# Design review: a nanobody against phosphoribosylglycinamide formyltransferase

The target, phosphoribosylglycinamide formyltransferase from Bacteroidota: MKNLVLFASGSGSNAEKIIEHFKGSDQVRITHIYCNNPSAGIIQRAERLGVPCRVFDRESYKNGTVLKEVQSLRTDWIILAGFLWLIPADFVKAFPQRIVNIHPALLPKFGGKGMYGHFVHEAVVAAGEKESGITIHYVNEHYDEGATIFQSSFPVLPSDTPEDVAKKGQVLEHRDFPKVIESLVLPASS

The starting nanobody: QVQLQESGGGLVQAGGSLRLSCAASGSTGNILVMGWYRQAPGKQRELVAAILDDGSTIYANSVKGRFTISRDNAANTVYLQMNSLKPEDTAVYYCNVRLLDEFGEHKDYWGQGTQVTVSS

Predicted structure:
């Protein structure tokens, strides 16, 4: 049994798709959702989906309280599913190569510090890129510089707005992220 | 809190040049991105240029080769050198600063805008 914890800051649509994907699994358990925003839509989703949701504040995140809680759950993997806060170095040290993020661009393009949220799509459209996509990667101490696990792409049309690019990317996120997580945490055995 | 002070806009003839500047003051912390957006009447605000803390730059295709973004990290100031201006560059130009606070939270700040008008 692999224990996964999801971190989310917003509506939680990726988190919901991940939870639905592993519903009834005897190999993967989503034990908790951790959320930094008490007003986030993920909180109501978690209740509906029957997954405990821990809403935490900045102090408990920075002082190691959240990390100790996650470790006490006997967590094997941390999945960042629309989580907007920086991951502290002590999390990375405690879960080496066991923290996974999804970035809404084809890294290494449009990555790094400051390339987050809607700005990524604004940059893609502004630069006249012909494609965009998603990158699922390990988290290390450097922004978006962890090893790439998976990428998938979609065309960016001349008429696409940043909102259009975001929606196209979300389709790929919902389709691909749960499958990539499964293959990653349950490596094939023969 | 961060305050942004834009300057350098105005009226210029086509083919002319302007230099915009924007100084960030207050609790500036770790500034990750400084940039310029513009909004023409009846259009949505669009990214013009951005410069990241590692010095890498992003330009809109419509301004590549004509506009140059730069920053003075000591002064927390971003500049936009606008050369070979065209009437279609007419817009209100907004400074934007994106930073990371001590808790790892991303913050965005916007200037009030400066008008650039390019006459034919």
């Amino acid at each position: 049994m692999k224990n996964l914890v999801l971190f989310a800051s917003g509506s939680g649509s990726n988190a919901e798709k991940i939870i639905e994907h592993f519903k009834g699994s005897d190999q993967v358990r989503i034990t908790h959702i951790y959320c930094n925003n008490p007003s986030a839509g993920i909180i109501q989703r978690a209740e509906r989906l029957g997954v405990p949701c821990r809403v935490f504040d900045r102090e408990s995140y920075k002082n190691g309280t959240v990390l100790k809680e996650v470790q006490s759950l006997r967590t094997d993997w941390i999945i960042l599913a629309g989580f907007l806060w920086l991951i502290p170095a002590d999390f990375v040290k405690a879960f080496p190569q066991r923290i996974v993020n999804i970035h809404p661009a084809l890294l290494p393009k449009f990555g790094g510090k400051g390339m987050y949220g809607h700005f990524v799509h604004e940059a893609v459209v502004a630069a006249g890129e012909k494609e965009s996509g998603i990158t699922i990667h390990y988290v290390n101490e450097h922004y978006d510089e962890g090893a790439t696990i998976f990428q998938s792409s979609f065309p960016v049309l001349p008429s696409d707005t940043p909102e259009d690019v975001a929606k196209k990317g979300q389709v790929l996120e919902h389709r691909d992220f749960p499958k990539v997580i499964e293959s990653l945490v349950l490596p094939a055995s023969s | 809190q961060v305050q942004l002070q834009e300057s350098g806009g105005g009226l210029v003839q086509a083919g002319g040049s302007l230099r915009l500047s924007c100084a960030a003051s207050g609790s500036t912390g770790n500034i990750l991105v400084m940039g310029w957006y513009r909004q023409a009447p009846g259009k949505q605000r669009e990214l013009v240029a951005a410069i990241l803390d590692d010095g890498s730059t992003i330009y809109a295709n419509s301004v590549k080769g004509r506009f140059t973004i730069s920053r003075d990290n000591a002064a927390n100031t971003v500049y936009l050198q606008m050369n070979s201006l065209k009437p279609e560059d007419t817009a209100v130009y907004y400074c934007n600063v994106r930073l990371l606070d001590e808790f790892g939270e991303h913050k965005d700040y916007w200037g009030q805008g400066t008008q650039v008008t390019v006459s034919s």

Residues are numbered sequentially along each chain, not by an antibody scheme. The site had three parts. The target's K113 to Y116 loop and neighboring F119 met residues from all three of the binder's CDR loops. A helical stretch carrying target E122, A123 and A126 lay mainly against the binder's framework. A patch around target R58, L84 and W85 received an acidic CDR3.

All structures and binding outcomes here came from prediction, and none was measured. Each step was made on the current lead, the best design up to that point, and compared with it.

## CDR2 beside target M115

Taken on its own, the binder swap L52W appeared to favor binding in the predictions, and it became the current lead. Leucine had rested against target M115. Tryptophan kept that contact, reached target F119 and hydrogen-bonded to the backbone of target K113. Its broad ring and NH donor probably suited a spot where nonpolar side chains lay beside exposed backbone. Elsewhere, binder L100 met target K113, binder E102 paired with target K62 and binder F103 reached target Y61, while CDR1 lost its contacts with target G114 and F119.

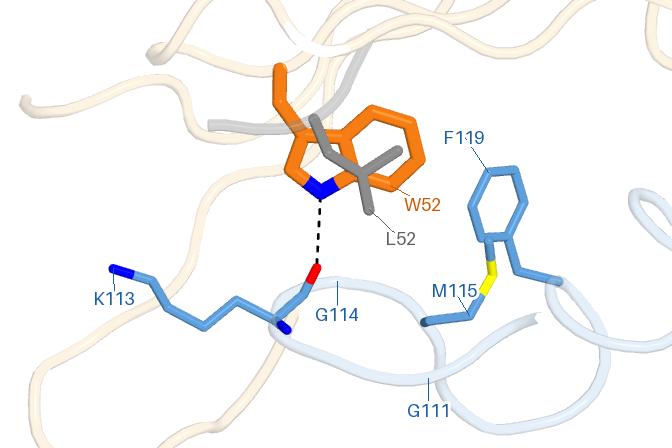
L52W beside target G111, K113, G114, M115 and F119, with the old side chain gray, the new one orange and the target's residues blue. Only one of the repeated predictions is pictured each time, with dashes for its possible hydrogen bonds; the text follows the consensus of the predictions, so the two can differ.

## CDR3 at target R58, K62 and W85

Modelling E102M with E105Y suggested poorer binding to the target, and neither was kept. Binder M102 had no stable partner in place of the salt bridge to target K62. Binder Y105 gave up a salt bridge to target R58 and a hydrogen bond to W85, instead lying against target N36, N37 and W85 and bonding to the N36 backbone. Binder D101 also lost its bridge to target R58, so stripping that arginine of acidic partners may have been the main cost.

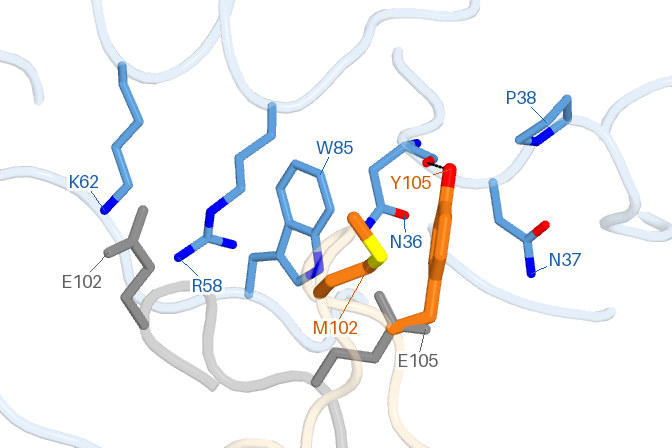
E105Y and E102M, with target N36, N37, R58, K62 and W85.

The next step placed E102K and F103G on the binder, and predicted affinity fell far below the current lead's. Binder F103 had nestled among target R58, Y61, K62 and W85, its backbone bonded to that of target L86. Glycine offered only a backbone hydrogen bond to target R58. Binder K102 merely grazed target K62, now a like charge. Losing the aromatic ring was a plausible cause, although the charge reversal could not be separated from it.

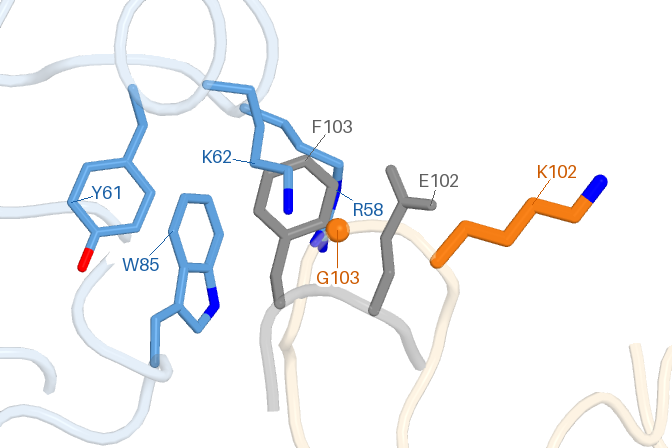
F103G and E102K among target R58, Y61, K62 and W85.

## CDR3 and CDR1 along the target's K113 to Y116 loop

R98E with D101Y was expected to weaken binding, and the lead stood. Binder position 98 shifted from target F119 to G114 and Y116, neither of which offered a positive charge to the glutamate. Binder Y101 surrendered the salt bridge to target R58 and found nothing lasting in return. Either an uncompensated acid or the missing ion pair could have accounted for the decline.

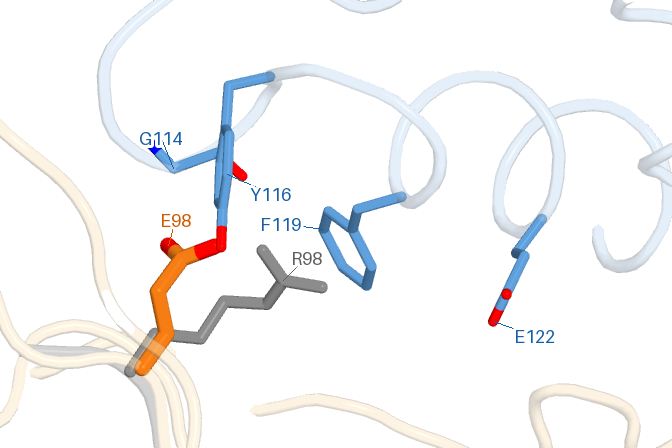
R98E near target G114, Y116, F119 and E122.

Taken together, R98Q and H106Q appeared to improve modelled binding, and both were carried forward. Binder Q98 only brushed target G114 and F119, where arginine had leaned on F119. Binder H106 had lain against target G114 and Y116, while glutamine stayed on Y116 and added a backbone hydrogen bond with it. Neutral polar side chains may have suited this largely uncharged surface, but neither swap was tested alone.

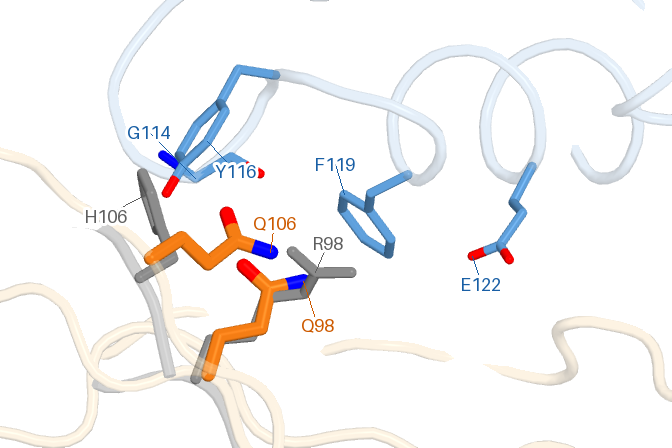
H106Q and R98Q, with target G114, Y116, F119 and E122.

Evaluating T28V with L32Q pointed to poorer predicted binding, so both were dropped. Binder position 28 had no persistent target contact in either form, and binder Q32 lay against target K113 as leucine had. The variant even gained contacts, including a salt bridge from binder D53 to target K113. The contacts therefore did not explain the loss.

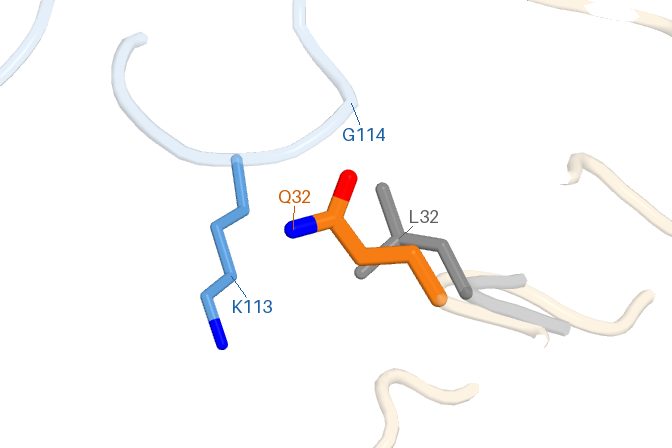
L32Q beside target K113 and G114.

## CDR2 and CDR3 across the site

With Y59F and G104D on the binder, computed affinity dropped sharply relative to the current lead. Binder position 59 skimmed target A126 and A127 with either ring. Binder G104 had lightly touched target L84, L86 and Y143, whereas aspartate formed a salt bridge with target K62. Meanwhile binder E102 lost that lysine, and binder F103 came away from target Y61 and W85. Glycine may have allowed a loop shape that seated the phenylalanine, though the pairing left this unproven.

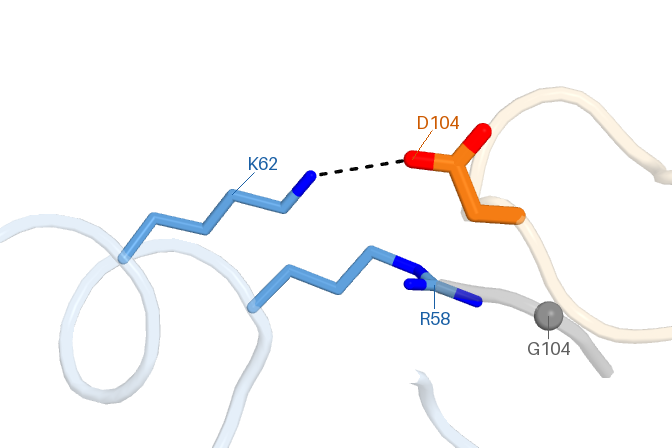
G104D with target R58 and K62, the old binder laid onto the new pose.

The prediction for A50W with L100Q was weaker binding, and the lead was unchanged. Binder A50 had scarcely reached target F119. Tryptophan pressed on both M115 and F119 of the target, but binder L47 and W52 lost their hold on F119, which suggested competition for the same surface. Binder Q100 also gave up leucine's contact with target K113, a second possible cost.

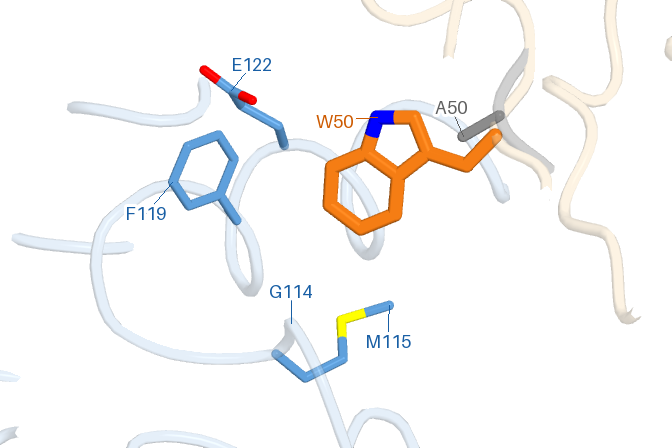
A50W near target G114, M115, F119 and E122.

As a pair, Y59L and Q98E appeared to disfavor binding in the model and were set aside. Binder L59 lost tyrosine's faint contact with target A126 and A127. Binder E98 grazed target G114 and Y116, where glutamine had grazed G114 and F119. Such small changes explained little. Glutamate at 98 had now featured in two losing variants, hinting that an acid was unwelcome there, though each included another swap.

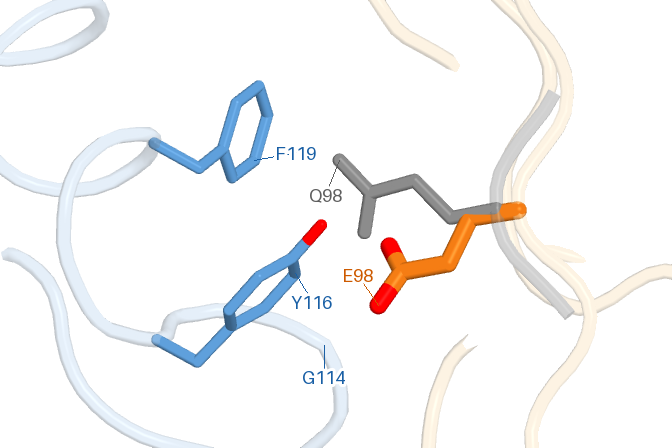
Q98E beside target G114, Y116 and F119.

## CDR1 and CDR3 from target K113 to R58

Modelling L32M with F103W suggested reduced binding, and neither was adopted. Binder M32 retained the contact with target K113. Binder W103 still lay against target R58 and K62, but lacked phenylalanine's contacts with Y61 and W85 and its backbone bond to L86. Binder E105 also lost its hydrogen bond to target W85. The larger ring probably fitted this recess less well, although methionine may have contributed.

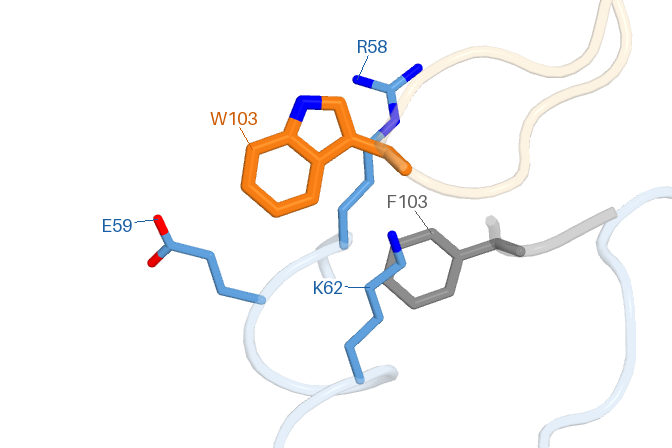
F103W with target R58, E59 and K62, the old binder overlaid on the new pose.

The following step introduced L32D and L100Y, and predicted affinity decreased against the current lead. Both binder leucines had rested on target K113. Binder D32 stayed there and added a salt bridge, and binder D53 gained one to the same lysine. Binder Y100 moved onto target G114 and Y116, bonding to the G114 backbone. The added contacts did not account for a loss. Possibly the lysine's hydrocarbon stem was better served by leucines, since exposed ion pairs often yield little in water.

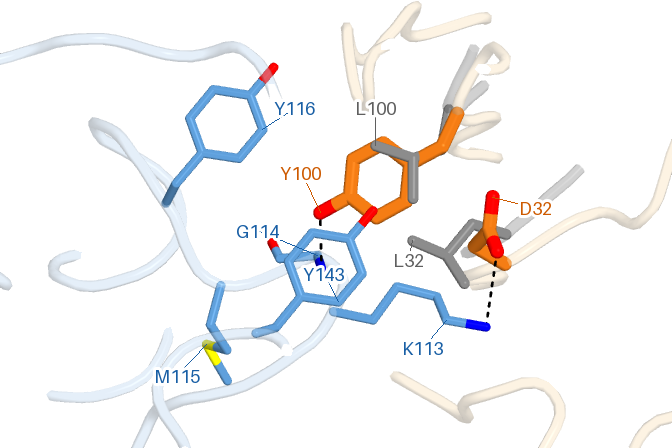
L100Y and L32D, with target K113, G114, M115, Y116 and Y143.

V33I with D108A was expected to strengthen binding, and this variant became the current lead. Binder V33 had been without a stable target contact in the previous lead. Isoleucine, one carbon larger, reached target G114 and F119, restoring contacts that valine had made in the starting design. Binder position 108 had no lasting partner before or after. Filling a small nonpolar gap was the more visible explanation, but removing an unpaired charge might also have helped.

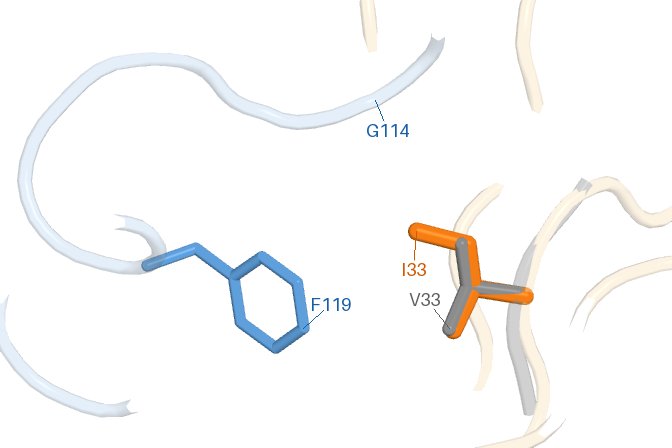
V33I beside target G114 and F119.

## The outer side of CDR2 and the target's lysines

Taken on its own, T57I appeared roughly neutral for predicted binding and was not kept. Neither threonine nor isoleucine at this binder position engaged the target consistently, which fitted the result. Binder Q106, which in this lead touched target G114 and bonded to its backbone, lost both interactions without evident cost.

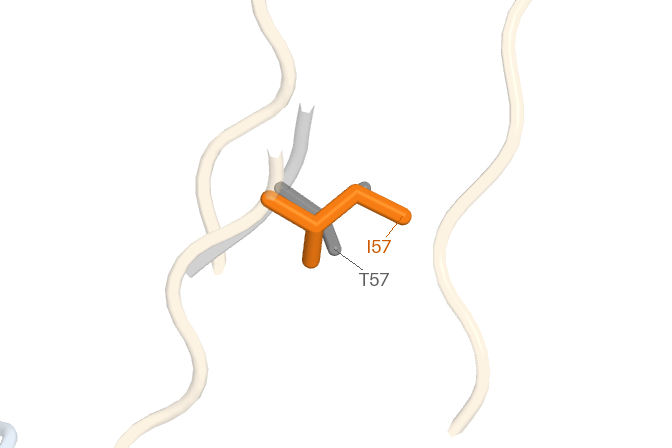
T57I on the binder, with no target residue close enough to be drawn.

Modelling L32R alone suggested far poorer binding, and the lead stood. Like leucine, binder R32 lay against target K113, but it brought a positive charge close to the lysine's own. No other contacts changed, making repulsion the likely reason for so large a drop. That could not explain the earlier losses involving glutamine, methionine or aspartate here, each of which came with a second swap.

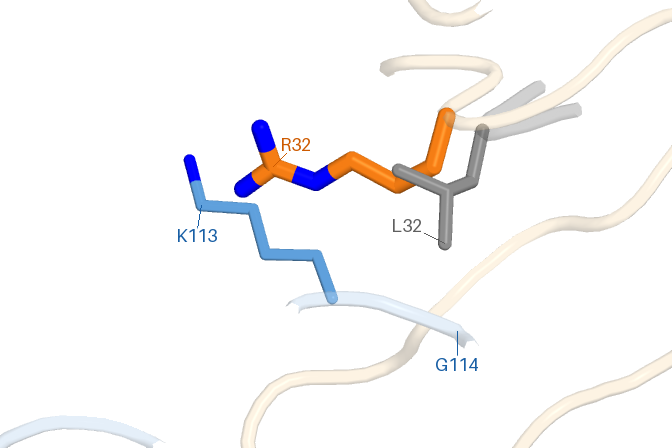
L32R near target K113 and G114.

With T57I and E102D together on the binder, computed affinity about matched the current lead, which was retained. Binder I57 again had no regular contact with the target. The shorter acid at binder position 102 lost the salt bridge to target K62 and only brushed target L86, suggesting that this bridge contributed little.

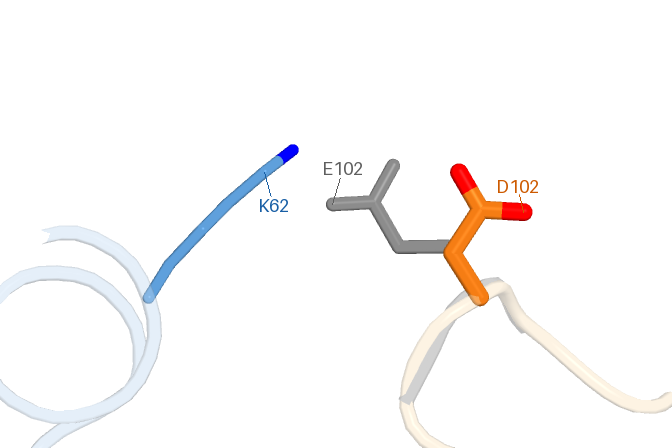
E102D, from the variant also carrying T57I, with target K62.

E102D by itself was expected to leave binding essentially unchanged, and it was not carried forward. Binder D102 again traded the bridge to target K62 for a glancing touch on L86, while binder N61 gained a hydrogen bond to the backbone of target A127. The earlier losses involving E102M and E102K were therefore unlikely to have come from breaking that bridge alone.

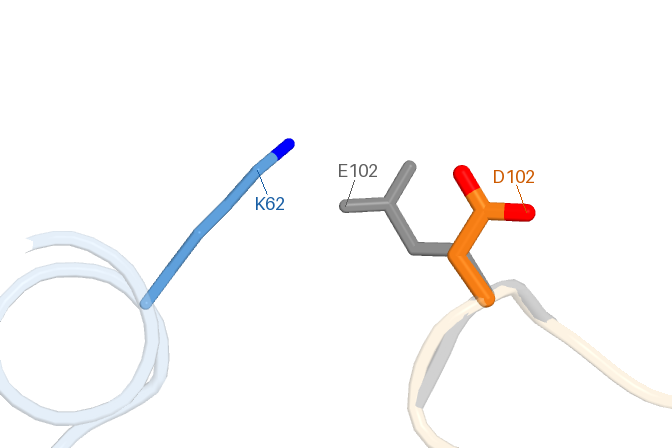
E102D as a single swap, with target K62.

## The whole interface

The best design carried V33I, L52W, R98Q, H106Q and D108A. It was predicted to bind far better than the starting nanobody, and its interface was modelled with confidence.

Its sequence: QVQLQESGGGLVQAGGSLRLSCAASGSTGNILIMGWYRQAPGKQRELVAAIWDDGSTIYANSVKGRFTISRDNAANTVYLQMNSLKPEDTAVYYCNVQLLDEFGEQKAYWGQGTQVTVSS

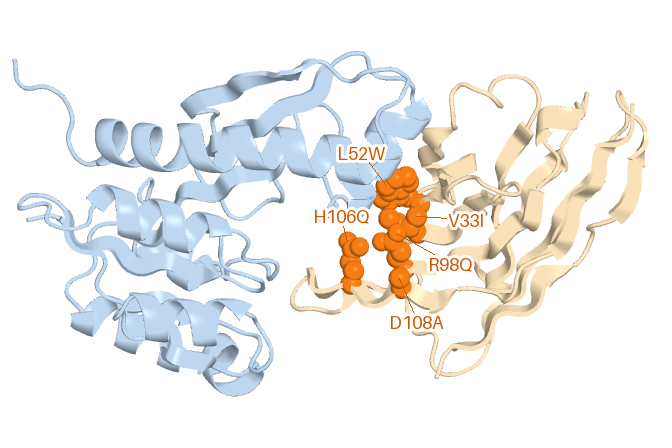
The whole final complex, with the target pale blue, the binder pale orange and the side chains that differ from the start as orange spheres.

Around target K113 to F119, the predictions favored fitted nonpolar side chains and hydrogen bonds to exposed backbone. Binder W52 supplied both and was the only gain traced to a single swap. The favored binder also had leucine at 32, isoleucine at 33, neutral glutamines at 98 and 106, and alanine at 50 and 108.

At the target's R58 patch, they favored binder F103 seated among target R58, Y61, K62 and W85, with glycine at binder 104 and acids at 101 and 105 pairing with the arginine. The framework contacts, never varied, included binder Y37 on target E122, binder L47 on target F119, A123 and A126, and binder N61 on the target's A126 backbone. Binder position 57 tolerated isoleucine, and 102 tolerated aspartate.

The clearest thing to avoid was a positive charge at binder 32, beside target K113. Paired swaps also argued against removing or enlarging the binder's ring at 103, putting acids at 98 or 104, crowding position 50, and depriving target R58 of its acidic partners. Extra salt bridges alone were a poor guide to better predicted binding.